Side-chain swaps in a minibinder against FliJ

The starting design was a helical minibinder of 92 residues, modelled with its third and fourth helices against the flagellar protein FliJ from Nocardioidaceae. All structures and outcomes here are predictions, and real binding may differ.

Target sequence: MSGLEAVARVRRVREEDSRYGLLMAEREVNRAGEQVARLDRQLTSHGTTTVSSAGELVQLRQGLLALGELLQQAREDLESAQNVSLSARAHWQADRTRLRSIEMLQERRRDEARAERARAEARSQDEVATQLWLRTRTTGPVAS

Starting design: MSVKEELQEYLEKIRNSKTAEEAMKHARESMEYVKKVMEEEKGMTPERRETLKQIYLRNKDMEELLKRGPDVESYSFKIFIKFIGQGIKLLN

In silico complex, binder last:
Amino acid sequence: MSGLEAVARVRRVREEDSRYGLLMAEREVNRAGEQVARLDRQLTSHGTTTVSSAGELVQLRQGLLALGELLQQAREDLESAQNVSLSARAHWQADRTRLRSIEMLQERRRDEARAERARAEARSQDEVATQLWLRTRTTGPVAS
Amino acid sequence: MSVKEELQEYLEKIRNSKTAEEAMKHARESMEYVKKVMEEEKGMTPERRETLKQIYLRNKDMEELLKRGPDVESYSFKIFIKFIGQGIKLLN
């Protein structure tokens, strides 16, 4: 159809795609944050464990070291997810702005078309009224 | 070649795909490889198993994304590549 409508369609698809990407990036932030919280709770639970032998102490220490490593990895995953989310939001905001600018142009053109139709309608109504006035002035009413 | 290196090769094939179908094919190949590793590897730690499960799920998310209609030039495709890559980076 029009070039403006074709551009708008493309920008709408891009905005929907980047918005989906942002939603998924935010989902990943939530997942990674929950993993950090889960591992924090596991580490705290191990800190309250009662041990009664040297063998139990060695096993507890090895478990705490493994949990600490997992927690560090989970925190790195969270930081990475947060950085992706920030980039996704910036990208979506740019797409949203591009889409909005085209939508405003479309709306302006529709407003202009509506105003032109209203002016054309008013001119047509004025012409009809003028012809009726001229007809009644020159011919007068006819008695039945 | 290590599991990590194999998975990175699948990711590079996804990244370099010219069509959504090609990218989906490589994501499925990566998923099948993860299943094979999880079935065959002896003594897998819970940590490594969880990371492999996340890599599998991120490849499945990639396949599901591409079925919706986004192509290999879309921004969401690039984001999902980052998700898979981060999962592989965390693999021991």

On the binder's third helix, R58 and D61 formed salt bridges with target E28 and R27, while L65 and R68 rested on target Y20. On the fourth, Y75 and S76 hydrogen-bonded to target D17, and I79, F80 and F83 covered the stretch from target G21 to E28. Each mutant was compared with the working design, the best one so far. Swaps always refer to binder residues.

Y75L+S76E was predicted to impair binding severely. Y75 had lain against target S18, A88 and H91, and the mutant could not be placed reliably. Leucine has less reach, and glutamate would bring a negative charge beside target D17, so either could have been responsible.

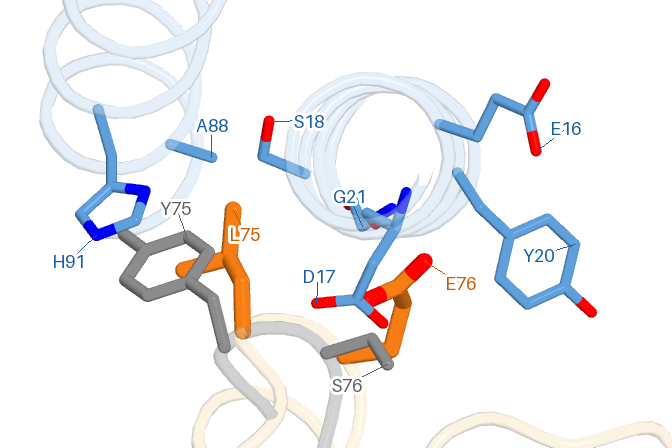
Y75L+S76E near target D17, S18, A88 and H91, with old side chains gray, new ones orange and target residues blue. Here and below, any dashes link polar atoms that lie close in one sampled model; the text counts only contacts that most of the models share.

R68H+Y75Q was computed to be unfavorable. H68 lost the arginine's contact with target Y20. Q75 still touched target S18 and hydrogen-bonded to D17 and now H91, but no longer reached A88.

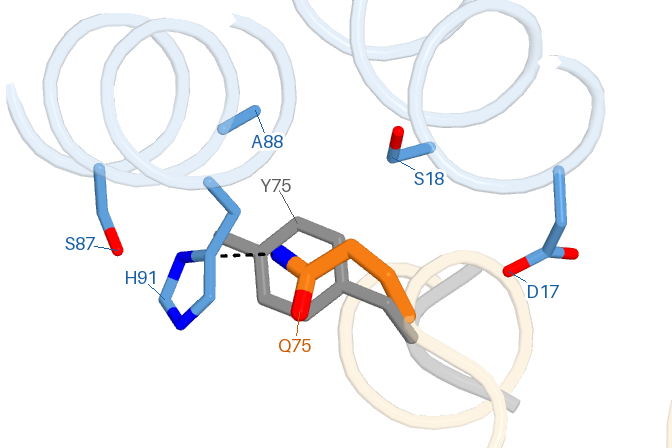
Y75Q beside target D17, S18, A88 and H91.

Y75L+I79A was far less likely to bind, by the model, and gave no dependable pose. I79 had sat over target G21. Glycine leaves room for a partner's side chain, which alanine may be too small to fill, though the loss of Y75 could also explain the result.

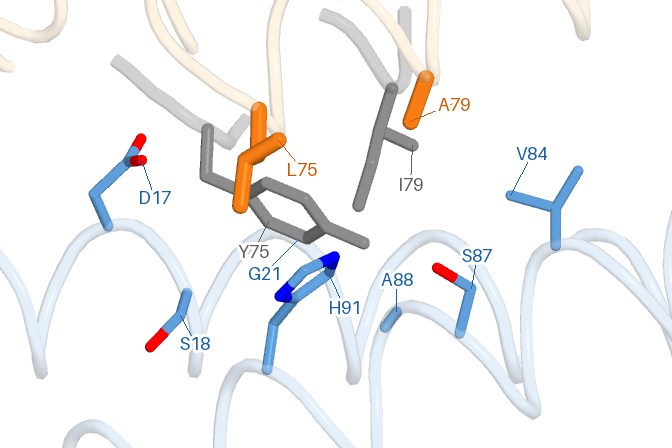
Y75L+I79A near target S18, G21, A88 and H91.

R68M+Y75T was predicted to be very harmful. Methionine kept the contact with target Y20, but the short threonine let go of target S18 and A88. Binder I79 picked up A88, while D61 lost its salt bridge to target R27.

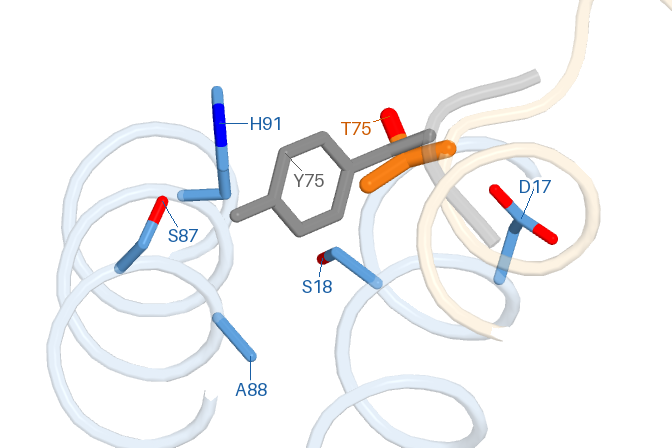
Y75T beside target S18, A88 and H91.

Y75L+S76Q was computed to be strongly unfavorable, and its placement was uncertain. Glutamine is neutral, so repulsion from target D17 could not be the explanation here. Replacing the tyrosine or crowding the serine's spot might have been.

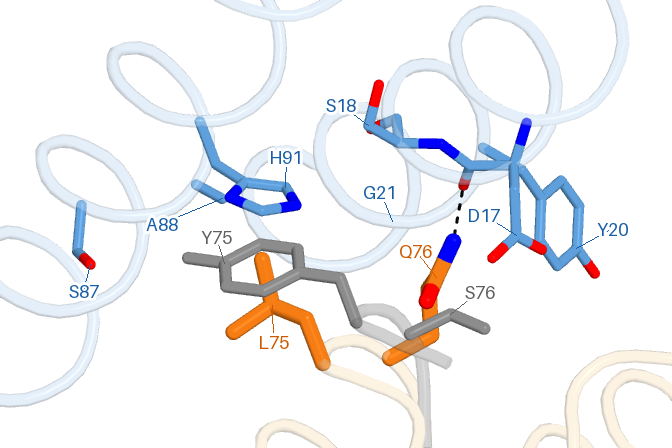
Y75L+S76Q near target D17, G21, A88 and H91.

The model rated R68H+F83Y less likely to bind. Histidine again failed to hold target Y20. Y83 kept the phenylalanine's contacts with target A25, E28 and V84 but lost M24, and its hydroxyl found no hydrogen bond on the target.

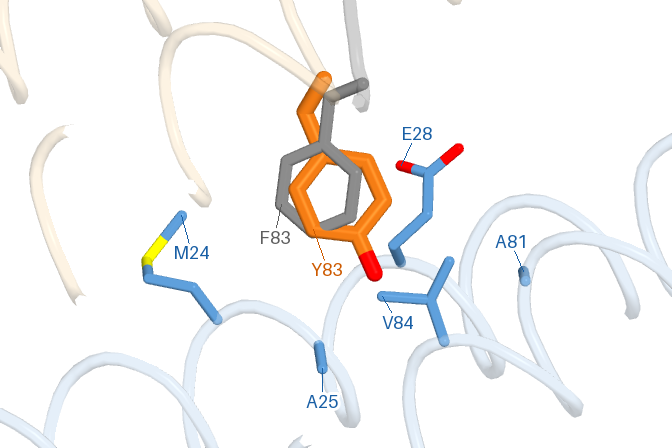
F83Y among target M24, A25, E28 and V84.

R68Y+S74K was predicted to impair binding greatly, leaving no trustworthy pose. R68 had leaned on target Y20, and a rigid ring may fit there less easily than a flexible chain. S74 had only grazed target D17, so any benefit from a lysine near that acid was not evident.

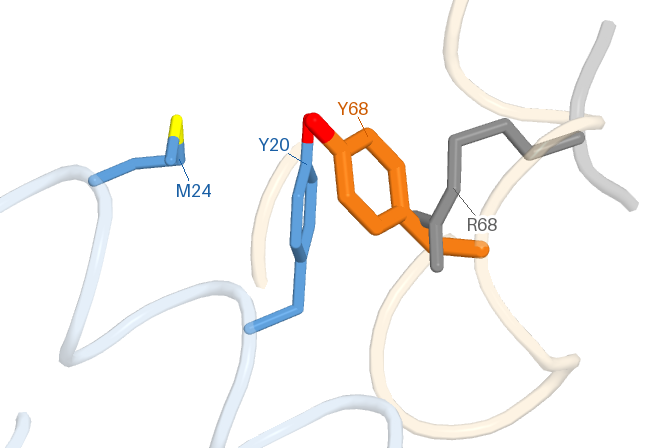
R68Y beside target Y20 and M24.

For I79Y+L90N, the prediction was very unfavorable, and the binder found no clear position. Tyrosine may have been too bulky over target G21, while asparagine removed the leucine that had rested against target D77.

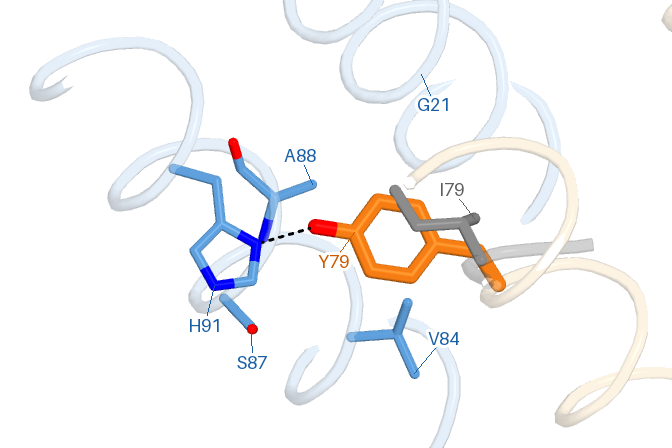
I79Y near target G21, V84 and A88.

P70Y+F83L was predicted to improve binding and became the working design. In the binder's loop, proline had hardly reached target D17, whereas tyrosine packed against it. L83 kept only E28 of the phenylalanine's target partners, and binder Y75 lost its hydrogen bond to the backbone of target A88. The added loop contact may have outweighed these losses, but neither swap was tested alone.

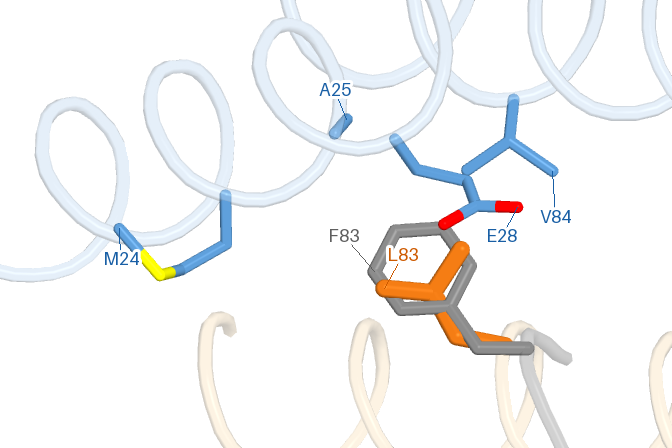
F83L among target M24, A25, E28 and V84.

F80Y+L90K was computed to be unfavorable. Y80 lay on target M24 just as phenylalanine had. K90 gave up the leucine's contact with target D77 and sat near target R31, where like charges probably repelled. Binder E47 also lost touch with target L70.

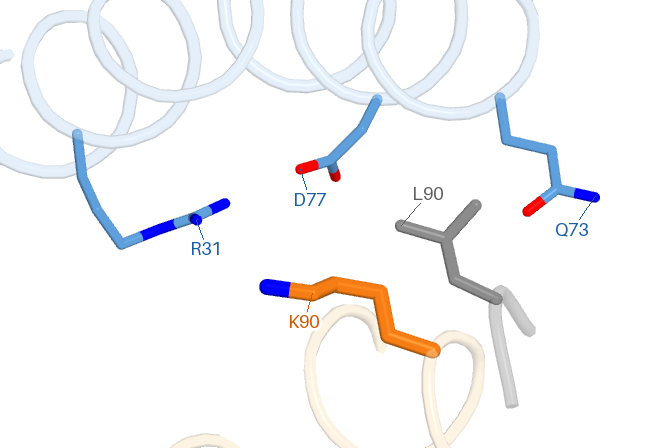
L90K near target R31, Q73 and D77.

M1G+Y75L was much less likely to bind, by the model, with no reliable pose. M1 had made no lasting contact with the target. That pointed to Y75L, shared with earlier mutants, and suggested that leucine could not replace the ring spanning target S18, A88 and H91.

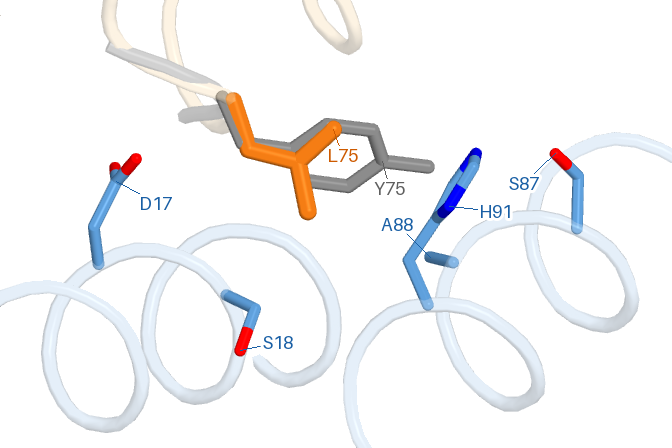
Y75L beside target S18, A88 and H91.

R58E+Y75F was predicted to be highly harmful, and the complex was poorly defined. The charge reversal would set an acid against target E28, the arginine's salt-bridge partner. Phenylalanine kept the ring at 75 and dropped only the hydroxyl, but its own effect could not be separated.

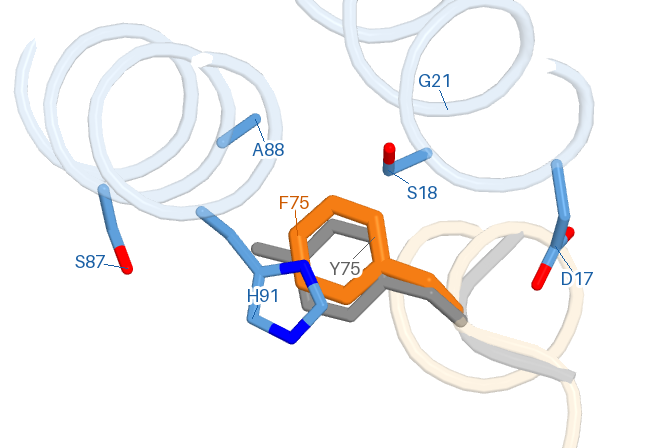
Y75F near target D17, S18, A88 and H91.

E47K+T51A was computed to be favorable and was carried into the working design. E47 had touched target L70, whereas K47 packed on target Q73 and made a backbone hydrogen bond with it. A51 just brushed Q73, where threonine had made no stable contact. Elsewhere, binder E50 took over target L70, Q54 hydrogen-bonded to target R31, and R58 gained a salt bridge to target D77. The pair seems to have seated the third helix better.

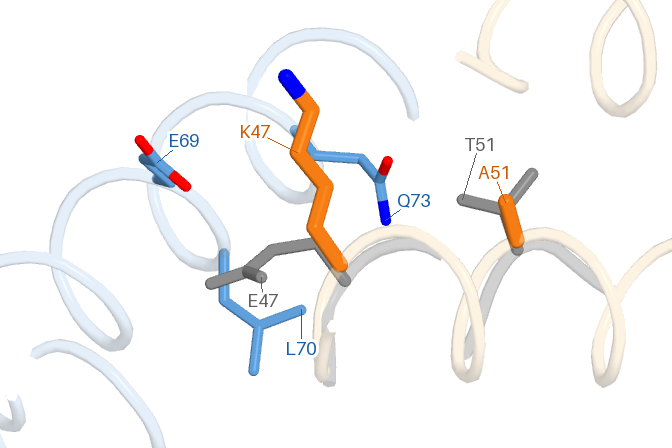
E47K+T51A near target E69, L70 and Q73.

R58H+S76R was predicted to impair binding sharply. R76 formed a salt bridge with target D17, but lost the serine's hydrogen bond to the backbone of target G21. H58 traded salt bridges with target E28 and D77 for a hydrogen bond and packing with E28. Binder D61 and L65 also came away from target R27 and Y20, so the new ion pair apparently could not offset the wider disruption.

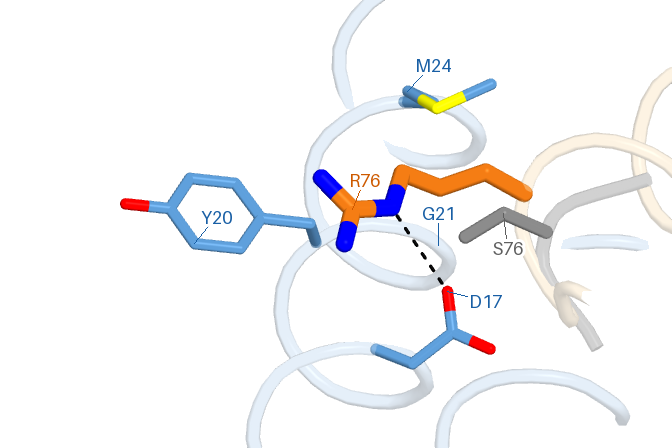
S76R beside target D17, Y20, G21 and M24.

By the model, R58A+D61S was far less likely to bind, and no convincing pose emerged. The small, neutral replacements could not supply the salt bridges to target E28, D77 and R27, which suggested that this charge network helped hold the binder in place.

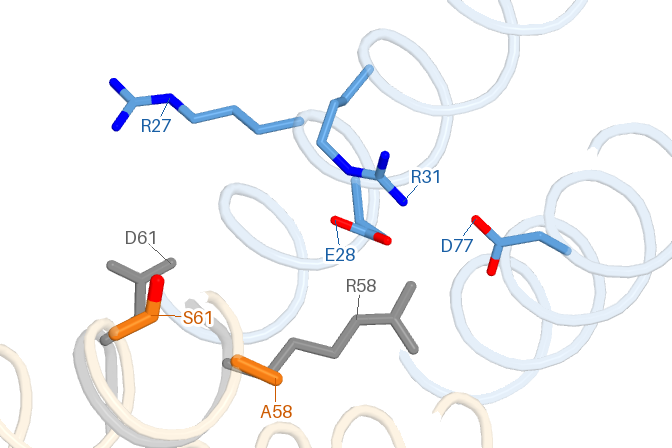
R58A+D61S near target R27, E28, R31 and D77.

Q54E+Y70W was computed to be very unfavorable. E54 turned the hydrogen bond with target R31 into a salt bridge, but also brought its charge close to target E28 and D77, a likely cost. Y70 had by now been packing on both target D17 and Y20. Tryptophan kept Y20 and hydrogen-bonded to D17 instead.

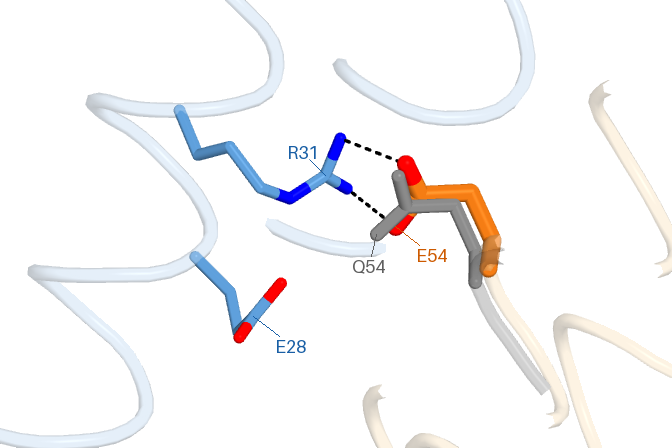
Q54E beside target E28 and R31.

S74G+S76G was predicted to be severely harmful, with no well-defined pose. S74 had contributed little contact, but S76 had hydrogen-bonded to target D17 and the backbone of G21. Glycine has no hydroxyl, and the added flexibility may also have loosened the start of the fourth helix.

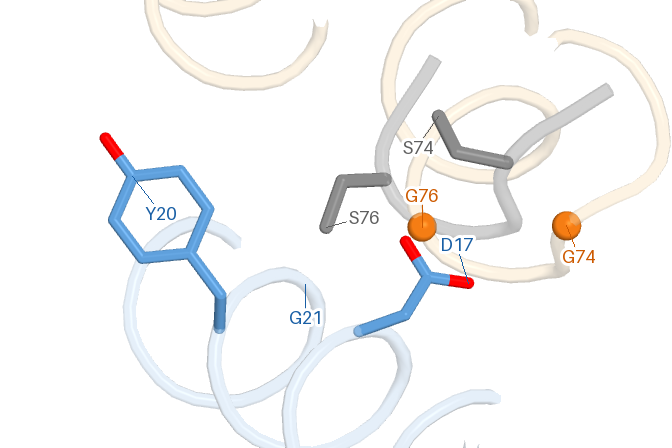
S74G+S76G near target D17, Y20 and G21.

The best design overall carried E47K+T51A+P70Y+F83L. It was predicted to be far more likely to bind than the start, and its interface was modelled with confidence.

Final design: MSVKEELQEYLEKIRNSKTAEEAMKHARESMEYVKKVMEEEKGMTPKRREALKQIYLRNKDMEELLKRGYDVESYSFKIFIKLIGQGIKLLN

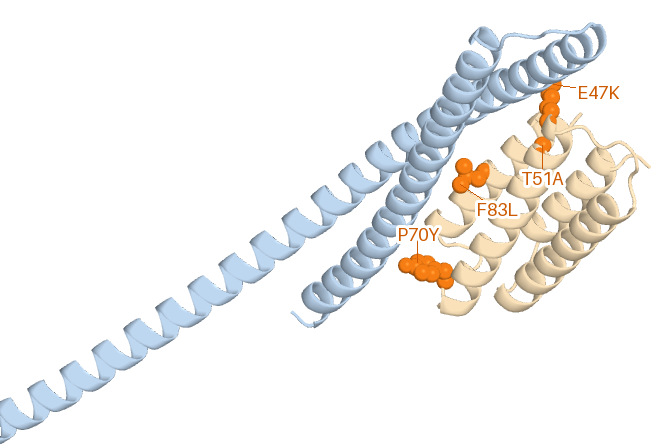
The final complex, with the target pale blue, the binder pale orange and side chains that differ from the start as orange spheres.

Because swaps came in pairs, preferences at single positions remain inferences. Around target D17, the predictions favored tyrosine at binder position 75, reaching to target S18, A88 and H91, and a small hydrogen-bonding serine at 76. Every mutant that replaced either fared worse. Target Y20 was covered by binder L65, the long chain of R68 and the loop's Y70. Along target G21, M24 and V84, the favored design used hydrophobic I79, F80 and L83, with L90 farther on against target E76 and D77.

On the third helix, the predictions favored R58 between target E28 and D77, D61 facing target R27, neutral Q54 at target R31, and K47 with a small A51 near target Q73. They argued against removing those salt bridges, making position 79 much larger or smaller, and adding charges such as E54 or K90 beside like-charged target residues. In this closely mixed patch of acids and bases, a new salt bridge was not enough to make a better design.